Interviewer: The target is a KANL3/Tex30 alpha/beta hydrolase-like domain-containing protein from Oceanospirillales, possibly just one domain of it: MIIEGRAEKARILLAHGAGAPMDSLFMTQLAAALATDGVEVIRFEFPYMQKRRIDGKKRPPDRQGVLLEYFTRLIEQFSHDGLPLWLAGKSMGGRMATMLADHPAVTGCFVYGYPFYPPGKQDRPRIEHLFSVSKPIHIFQGCRDNLGRKEVVDEYRLSGSVALHWLVDGDHDLKPRKITGITQDEHIADAVESTLKIINRHH

The starting binder is a nanobody, numbered sequentially along its chain: QVQLQESGGGLVQAGGSLRLSCVASGRTLSDDITVWFRQAPGKERKFVAAIQDEATSYAESVKGRFTISRDNAKNTVHLQMNSLKPEDTAVYYCHSLDLDGDNQYWGKGTQVTVSS

This is the structural model for those sequences.
Amino acid sequence: MIIEGRAEKARILLAHGAGAPMDSLFMTQLAAALATDGVEVIRFEFPYMQKRRIDGKKRPPDRQGVLLEYFTRLIEQFSHDGLPLWLAGKSMGGRMATMLADHPAVTGCFVYGYPFYPPGKQDRPRIEHLFSVSKPIHIFQGCRDNLGRKEVVDEYRLSGSVALHWLVDGDHDLKPRKITGITQDEHIADAVESTLKIINRHH
Amino acid sequence: QVQLQESGGGLVQAGGSLRLSCVASGRTLSDDITVWFRQAPGKERKFVAAIQDEATSYAESVKGRFTISRDNAKNTVHLQMNSLKPEDTAVYYCHSLDLDGDNQYWGKGTQVTVSS
């Protein structure tokens, strides 16, 4: 696992997505930007990704129960010092974080690209737990994300604890098209700024 | 035919404010992504602010000082520019594109000059 920043105001457990390790370019950029102003950021890998790191063999993600059990162990490991503990993740890792949001040790969640539905399967969204969640969940979502486009997600009636932060023309990696003049770096920076403001309001 | 017309530019002292407007004819801006760009002399055109539905985005250099908004009844997008700096001096262009990105339109630009 990789630990950055100073544990002064808050701690973030930051989960990777299904296809990329904790040290991908996206995860590295995101973690470094978050690890400021007294926020400690802990990047970890789920068991299937740890195995891939050792032997180089690509695997499908672990079953959901395994992912949630591993994440829960980390919540309990890093919740002893009285600092607010936030869960965060990209894509799959963010969805796993939201399923653990109501754990007593968790202050809330940040998701960078929520995978609302598989490509081409908009009629079976992964939102059932989001109807009743009580902890704050902040989802930073590209308007053009194929796993959760704005026009589709706007029709959901999620818990009042869930806030959507839409990023103009962003895809599932928060990357907009070049024609807009906006860069992925600018969207990531915007999401991080909002994250840090939210954390500061809870401190 | 589609036309975008910017207005509201001018000369202002540092610390001042201006409100730019982009009025569209022949196209409904509420269905589009609308982007303000600016171009300083001898420099490349740069993103300033964008609006898509209620979502907004800002370049780091203008965040907290500029606000983009849309008035659907007047088919107009505004850029409220506060706390202006000399480095904000540029021609400001309104750009509109549909969600597919197949059709895009540019205004002729409006000059903003911020004196020290």

Where do they meet?

Designer: The structures and outcomes here are all model predictions, so experiments might show something different. The nanobody's CDR1 and CDR2 cover the target's Cys143, Trp166, Val168 and Asp169, with Lys150 and Asp154 on a neighboring helix. CDR3 meets the target's Arg177 and Ile179, while the framework lies against Thr180 to Ile182 and reaches the acidic helix carrying Glu186, Asp190 and Glu193.

Interviewer: Take Gln52Glu, in CDR2. Should this mutant be considered a predicted downgrade from the starting design, our baseline?

Designer: Yes, a large one. Gln52 rests against the target's Cys143 and Val168 and hydrogen-bonds to the backbone of Asp169. With glutamate, no reliable binding pose emerges. The shapes are similar, but glutamate lacks the amide's hydrogen-bond donor and brings a negative charge near Asp169, and either could be responsible.

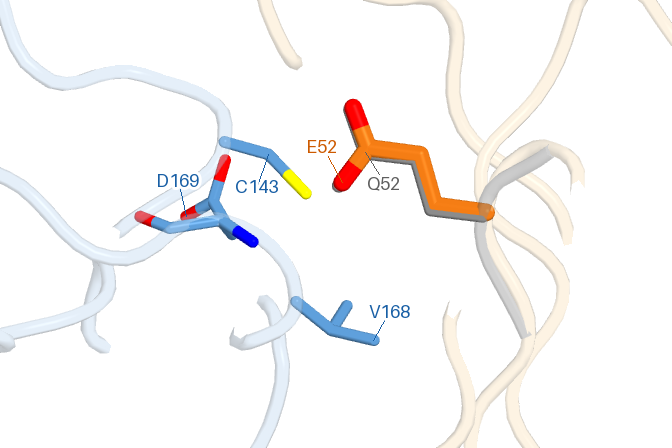
Gln52Glu laid onto the baseline pose, with the old side chain gray, the new one orange, and the target's Cys143, Val168 and Asp169 blue. In every panel, a dashed line is a polar contact in that particular model; the description keeps to bonds found in a majority of the models.

Interviewer: Is predicted binding preserved with Ile33Ser, in CDR1?

Designer: No, it's greatly reduced. Ile33 sits against the target's Asp169, and the serine mutant has no convincing placement on the target. Serine is small and polar, so it probably leaves empty the space that isoleucine fills.

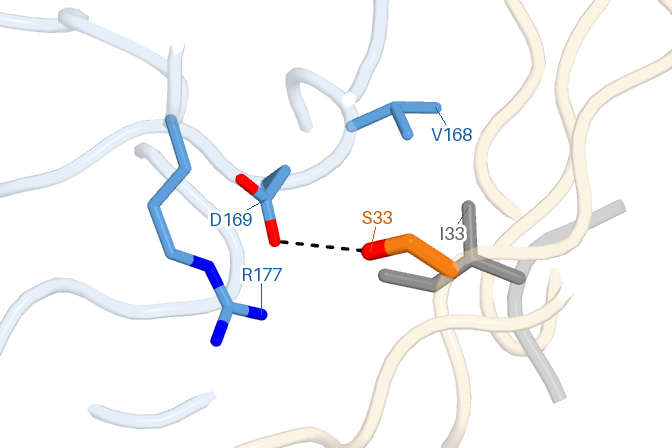
Ile33Ser with the target's Val168, Asp169 and Arg177.

Interviewer: Is Asp98Thr, in CDR3, predicted to be an improvement?

Designer: Yes, and it becomes the baseline. Both aspartate and threonine only graze the target's Arg177, so direct contacts don't explain the gain. Removing a negative charge or changing the loop's preferred shape might contribute.

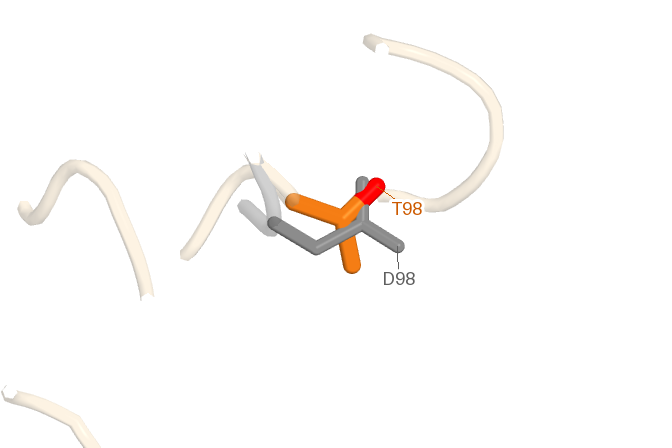
Asp98Thr, with no target residue close enough to be drawn.

Interviewer: With Thr98 in place, does Gln52Glu count as a downgrade?

Designer: Yes, a severe predicted downgrade. Glutamine still touches the target's Cys143 and Val168 and bonds to the Asp169 backbone, while glutamate again leaves the pose uncertain. The CDR3 change doesn't compensate.

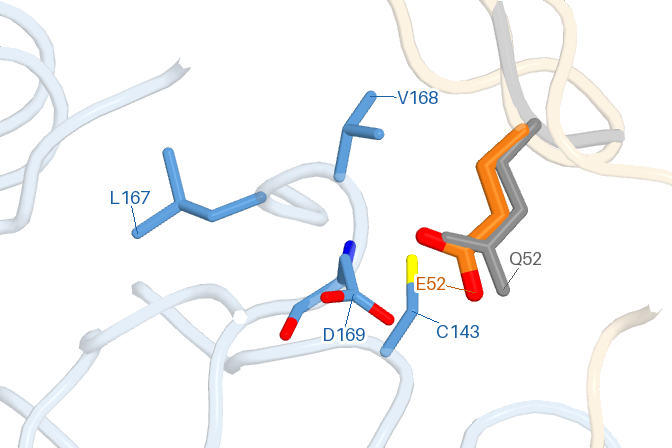
Gln52Glu laid onto the baseline pose, with the target's Cys143, Leu167, Val168 and Asp169.

Interviewer: Does Asp100Ser, in CDR3, preserve binding in the model?

Designer: It preserves and improves it, so Ser100 joins Thr98 in the baseline. In the starting design, the backbone of Asp100 hydrogen-bonds to the target's Arg177, but in the Thr98 design it only brushes that residue. Serine restores the bond. Since the bond uses the binder's backbone, a small, neutral side chain may simply help the loop settle into position.

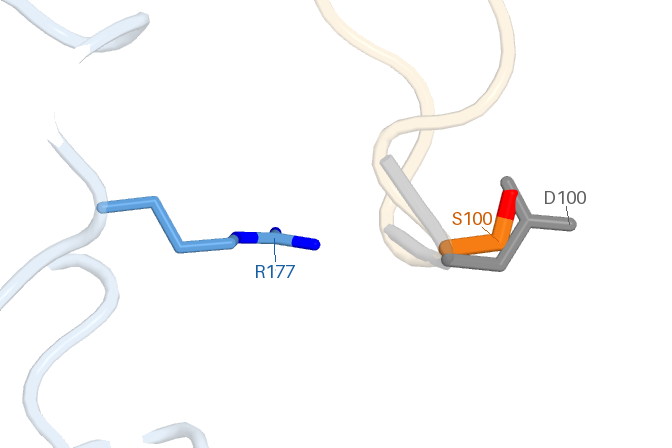
Asp100Ser with the target's Arg177.

Interviewer: On the baseline carrying Thr98 and Ser100, is Gln52Glu expected to be an improvement?

Designer: No, a long step backward. Glutamine's contacts with the target's Cys143, Val168 and Asp169 again give way to an unresolved pose. Seeing this in different backgrounds suggests a local need for the neutral amide.

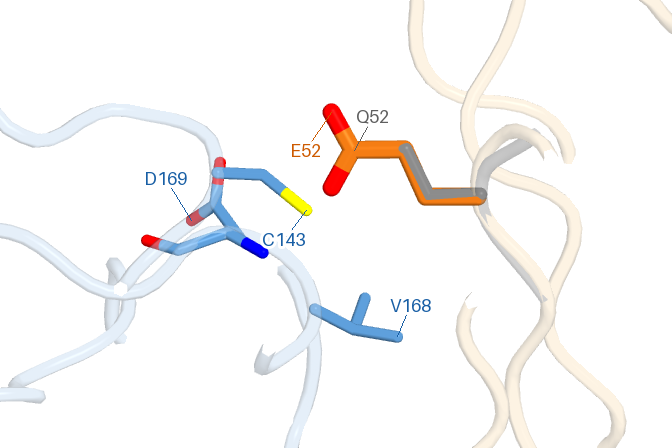
Gln52Glu laid onto the baseline pose, beside the target's Cys143, Val168 and Asp169.

Interviewer: What about the same substitution in CDR3, Gln104Glu? Is that a predicted downgrade?

Designer: No, essentially a lateral move, and the baseline keeps Gln104. Both side chains lie against the target's Ile179. That contact probably relies on the carbon stem they share, leaving the charge at the tip less important than at position 52.

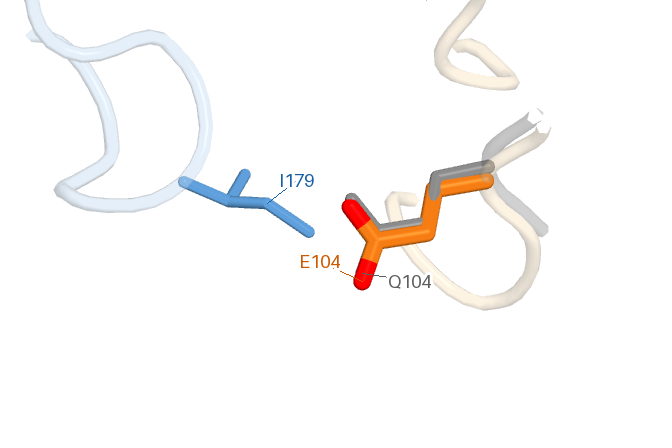
Gln104Glu with the target's Ile179.

Interviewer: Is modelled binding preserved with Ala50Leu, in CDR2?

Designer: No, it drops sharply. Ala50 makes only glancing contact with the target's Val168 and Ile182, and leucine yields no dependable pose. Those hydrophobic neighbors would suit leucine chemically, so the likely problem is lack of room.

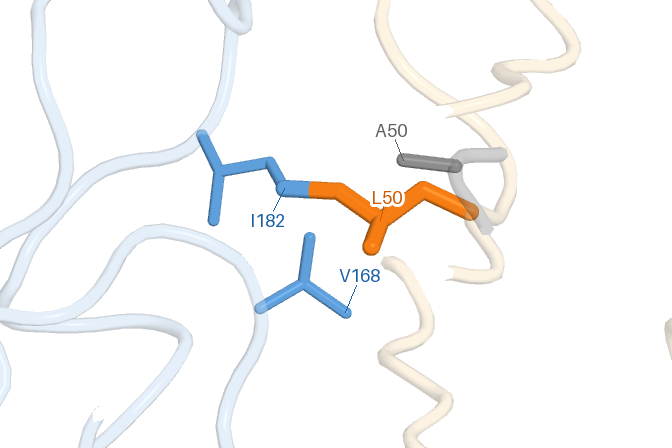
Ala50Leu with the target's Val168 and Ile182.

Interviewer: Is Ser57Lys, also in CDR2, predicted to improve on the baseline?

Designer: No, it's roughly equal, so Ser57 stays. Serine touches the target's Val168. Lysine instead reaches along Ile182, Glu186 and Asp190, forming a salt bridge with Asp190. The charge suits that acidic helix, but losing the Val168 contact and restraining a long, flexible side chain may cancel the benefit.

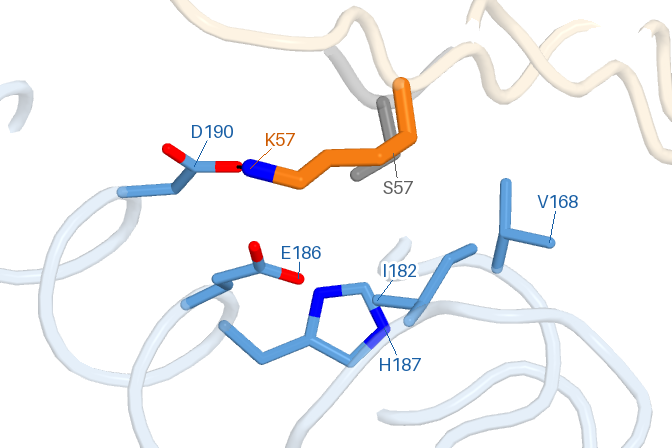
Ser57Lys with the target's Val168, Ile182, Glu186, His187 and Asp190.

Interviewer: Should Ala55Leu, in the same loop, be considered a downgrade?

Designer: Yes, the prediction is worse. Ala55 rests on the target's Trp166. Leucine keeps that contact and also presses against Lys150, while the binder's Asp53 stops packing against that lysine. The binder's Asp53 and Glu54 also lose their closeness to the target's Asp154. That should ease repulsion, so I infer that the extra bulk disturbs the loop's fit enough to outweigh the relief.

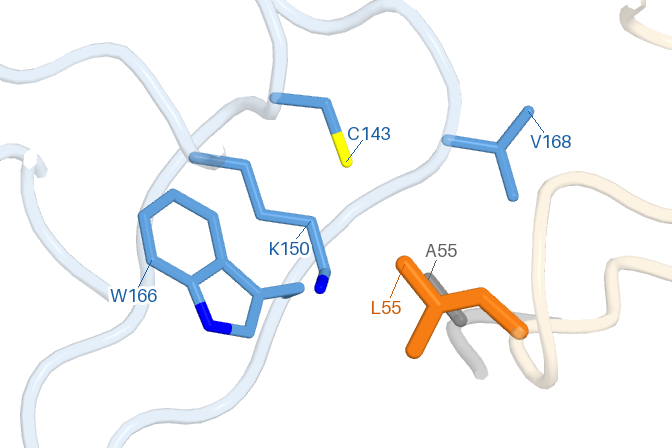
Ala55Leu with the target's Cys143, Lys150, Trp166 and Val168.

Interviewer: Next door, is predicted binding preserved with Glu54Val?

Designer: Yes, essentially preserved, though the baseline retains Glu54. Glutamate forms a salt bridge with the target's Lys150 but also sits near the like-charged Asp154. Valine gives up both and only skims Lys150. The lost attraction and lost repulsion may roughly balance.

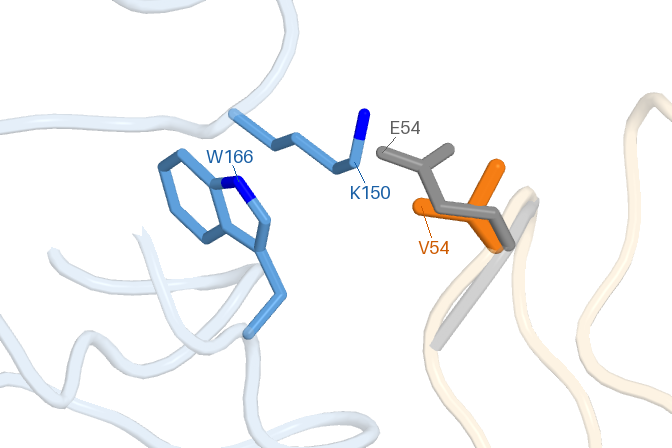
Glu54Val with the target's Lys150 and Trp166.

Interviewer: Is Val35Thr, in CDR1, expected to be an improvement?

Designer: No, a step backward. Either residue has only marginal contact with the target's Thr180, so the contacts offer no clear explanation. Threonine swaps a methyl group for a hydroxyl, which could be costly in a sheltered spot with no hydrogen-bond partner.

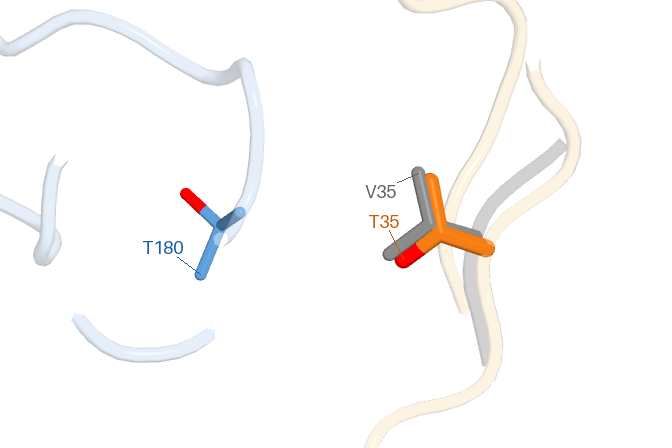
Val35Thr with the target's Thr180.

Interviewer: Does Ile33Pro, in CDR1, amount to a predicted downgrade?

Designer: Yes, a large one. Isoleucine's packing against the target's Asp169 becomes faint contact with Val168, Asp169 and Arg177. CDR3 changes too: Leu97 now leans on the target's Arg177, and the backbone hydrogen bond to that arginine passes from Ser100 to Thr98. Like serine, proline probably fails to fill isoleucine's space, and its ring also constrains the backbone.

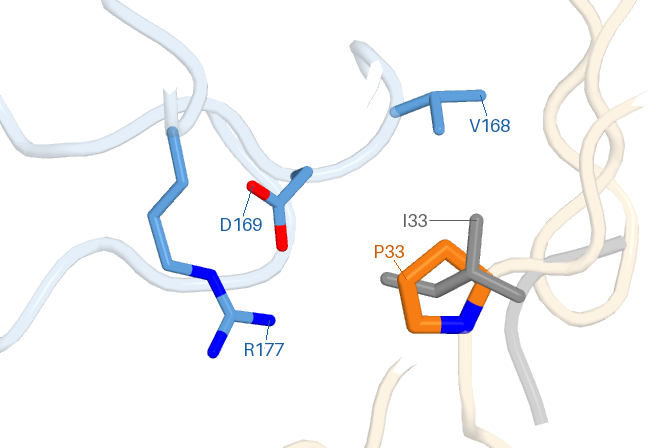
Ile33Pro with the target's Val168, Asp169 and Arg177.

Interviewer: Is computed binding preserved with Ala50Phe, in CDR2?

Designer: No, it's heavily reduced. Alanine's light touch on the target's Val168 and Ile182 is replaced by a complex the model cannot place with confidence. Together with leucine, this suggests that a residue making little contact can still have no room to grow.

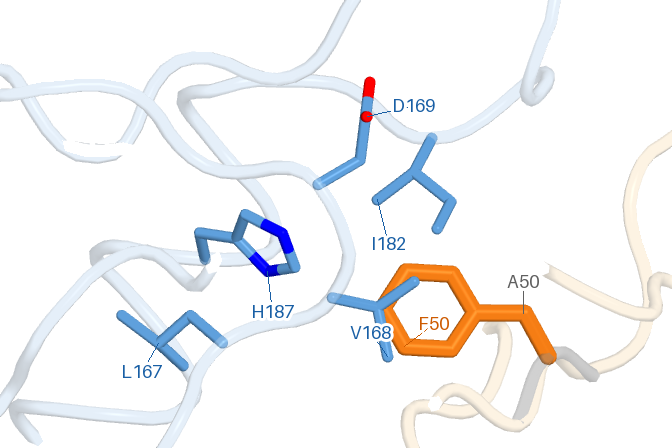
Ala50Phe laid onto the baseline pose, with the target's Leu167, Val168, Asp169, Ile182 and His187.

Interviewer: Is Ser100Tyr, in CDR3, predicted to improve on the baseline?

Designer: No, it's a major step backward. The backbone hydrogen bond to the target's Arg177 disappears, and tyrosine merely brushes Arg149 and Arg177. An aromatic ring can stack against arginine, but no firm contact develops here. Both tyrosine and aspartate lack the bond alongside Thr98, suggesting that serine best suits the loop shape it requires.

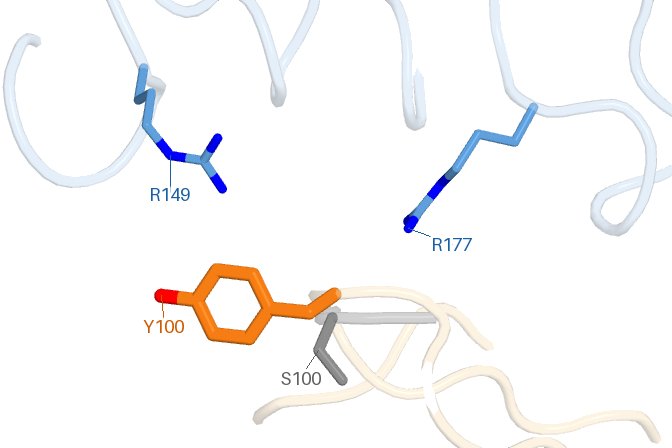
Ser100Tyr with the target's Arg149 and Arg177.

Interviewer: Should Asp102Arg, further along CDR3, be considered a downgrade?

Designer: No, it's a predicted upgrade and becomes the baseline. Neither residue makes persistent contact with the target, so no direct interaction accounts for it. Reversing the charge might ease repulsion within a loop that starts out acidic, or improve long-range attraction to the target's acidic residues.

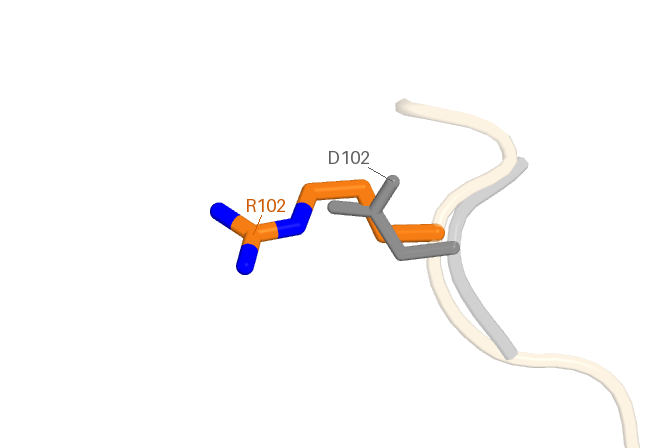
Asp102Arg, with no target residue near enough to be drawn.

Interviewer: Is predicted binding preserved with Ile33Lys, in CDR1?

Designer: No, it's far weaker. Isoleucine's contact with the target's Asp169 gives way to no trustworthy pose. Lysine could in principle pair with that aspartate, but the target's Arg177 is also nearby. Taken with serine and proline, the result suggests that isoleucine's branched, nonpolar shape matters more here than an opposite charge.

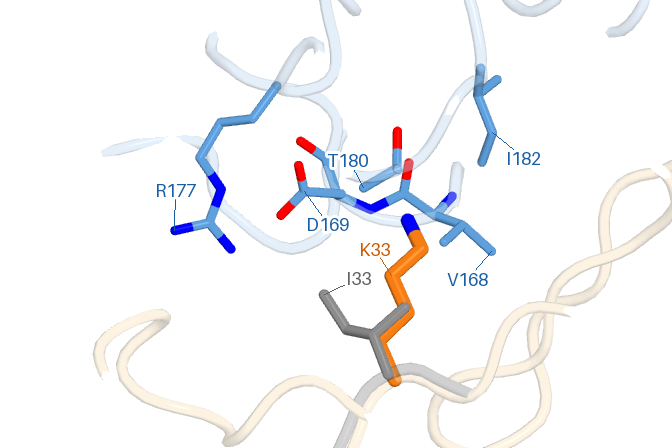
Ile33Lys laid onto the baseline pose, with the target's Val168, Asp169, Arg177, Thr180 and Ile182.

Interviewer: Which design comes out best overall?

Designer: Asp98Thr + Asp100Ser + Asp102Arg, which is predicted to bind far better than the start and has a confidently modelled interface. Its sequence is: QVQLQESGGGLVQAGGSLRLSCVASGRTLSDDITVWFRQAPGKERKFVAAIQDEATSYAESVKGRFTISRDNAKNTVHLQMNSLKPEDTAVYYCHSLTLSGRNQYWGKGTQVTVSS

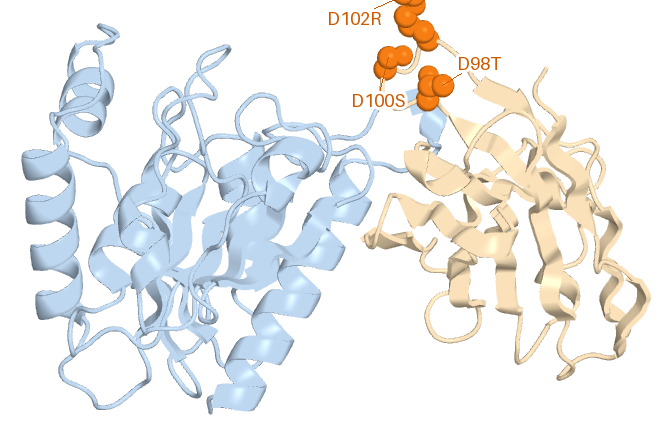
The whole final complex, with the target pale blue, the binder pale orange, and the side chains at Asp98Thr, Asp100Ser and Asp102Arg as orange spheres.

Interviewer: What does this target want from a binder?

Designer: The predictions favor keeping the fit around the target's Val168 and Asp169, with a branched hydrophobic Ile33, a neutral amide at Gln52 and a small Ala50. They also prefer a small Ala55 against the target's Trp166, and nonpolar Val35 over threonine.

In CDR3 they favor replacing the aspartates with Thr98, Ser100 and Arg102, while the backbones of Leu99 and Ser100 hydrogen-bond to the target's Arg177. The gains come with largely unchanged contacts, so loop shape or overall charge may be behind them.

The binder's Phe37, Phe47 and Leu97 supply hydrophobic packing along the target's Ile179 to Ile182. Its Asp53 pairs with the target's Lys150, and its Lys63 with Asp190 and Glu193. None of those binder residues is varied, so their individual importance is untested. Positions 54, 57 and 104 each tolerate a substitution without a clear gain.

The predictions disfavor bulk at 50, 55 and 100, negative charge at 52, and serine, proline or lysine at 33. An added salt bridge or a larger side chain is no guarantee of better predicted binding, and preserving the existing fit appears to count for more.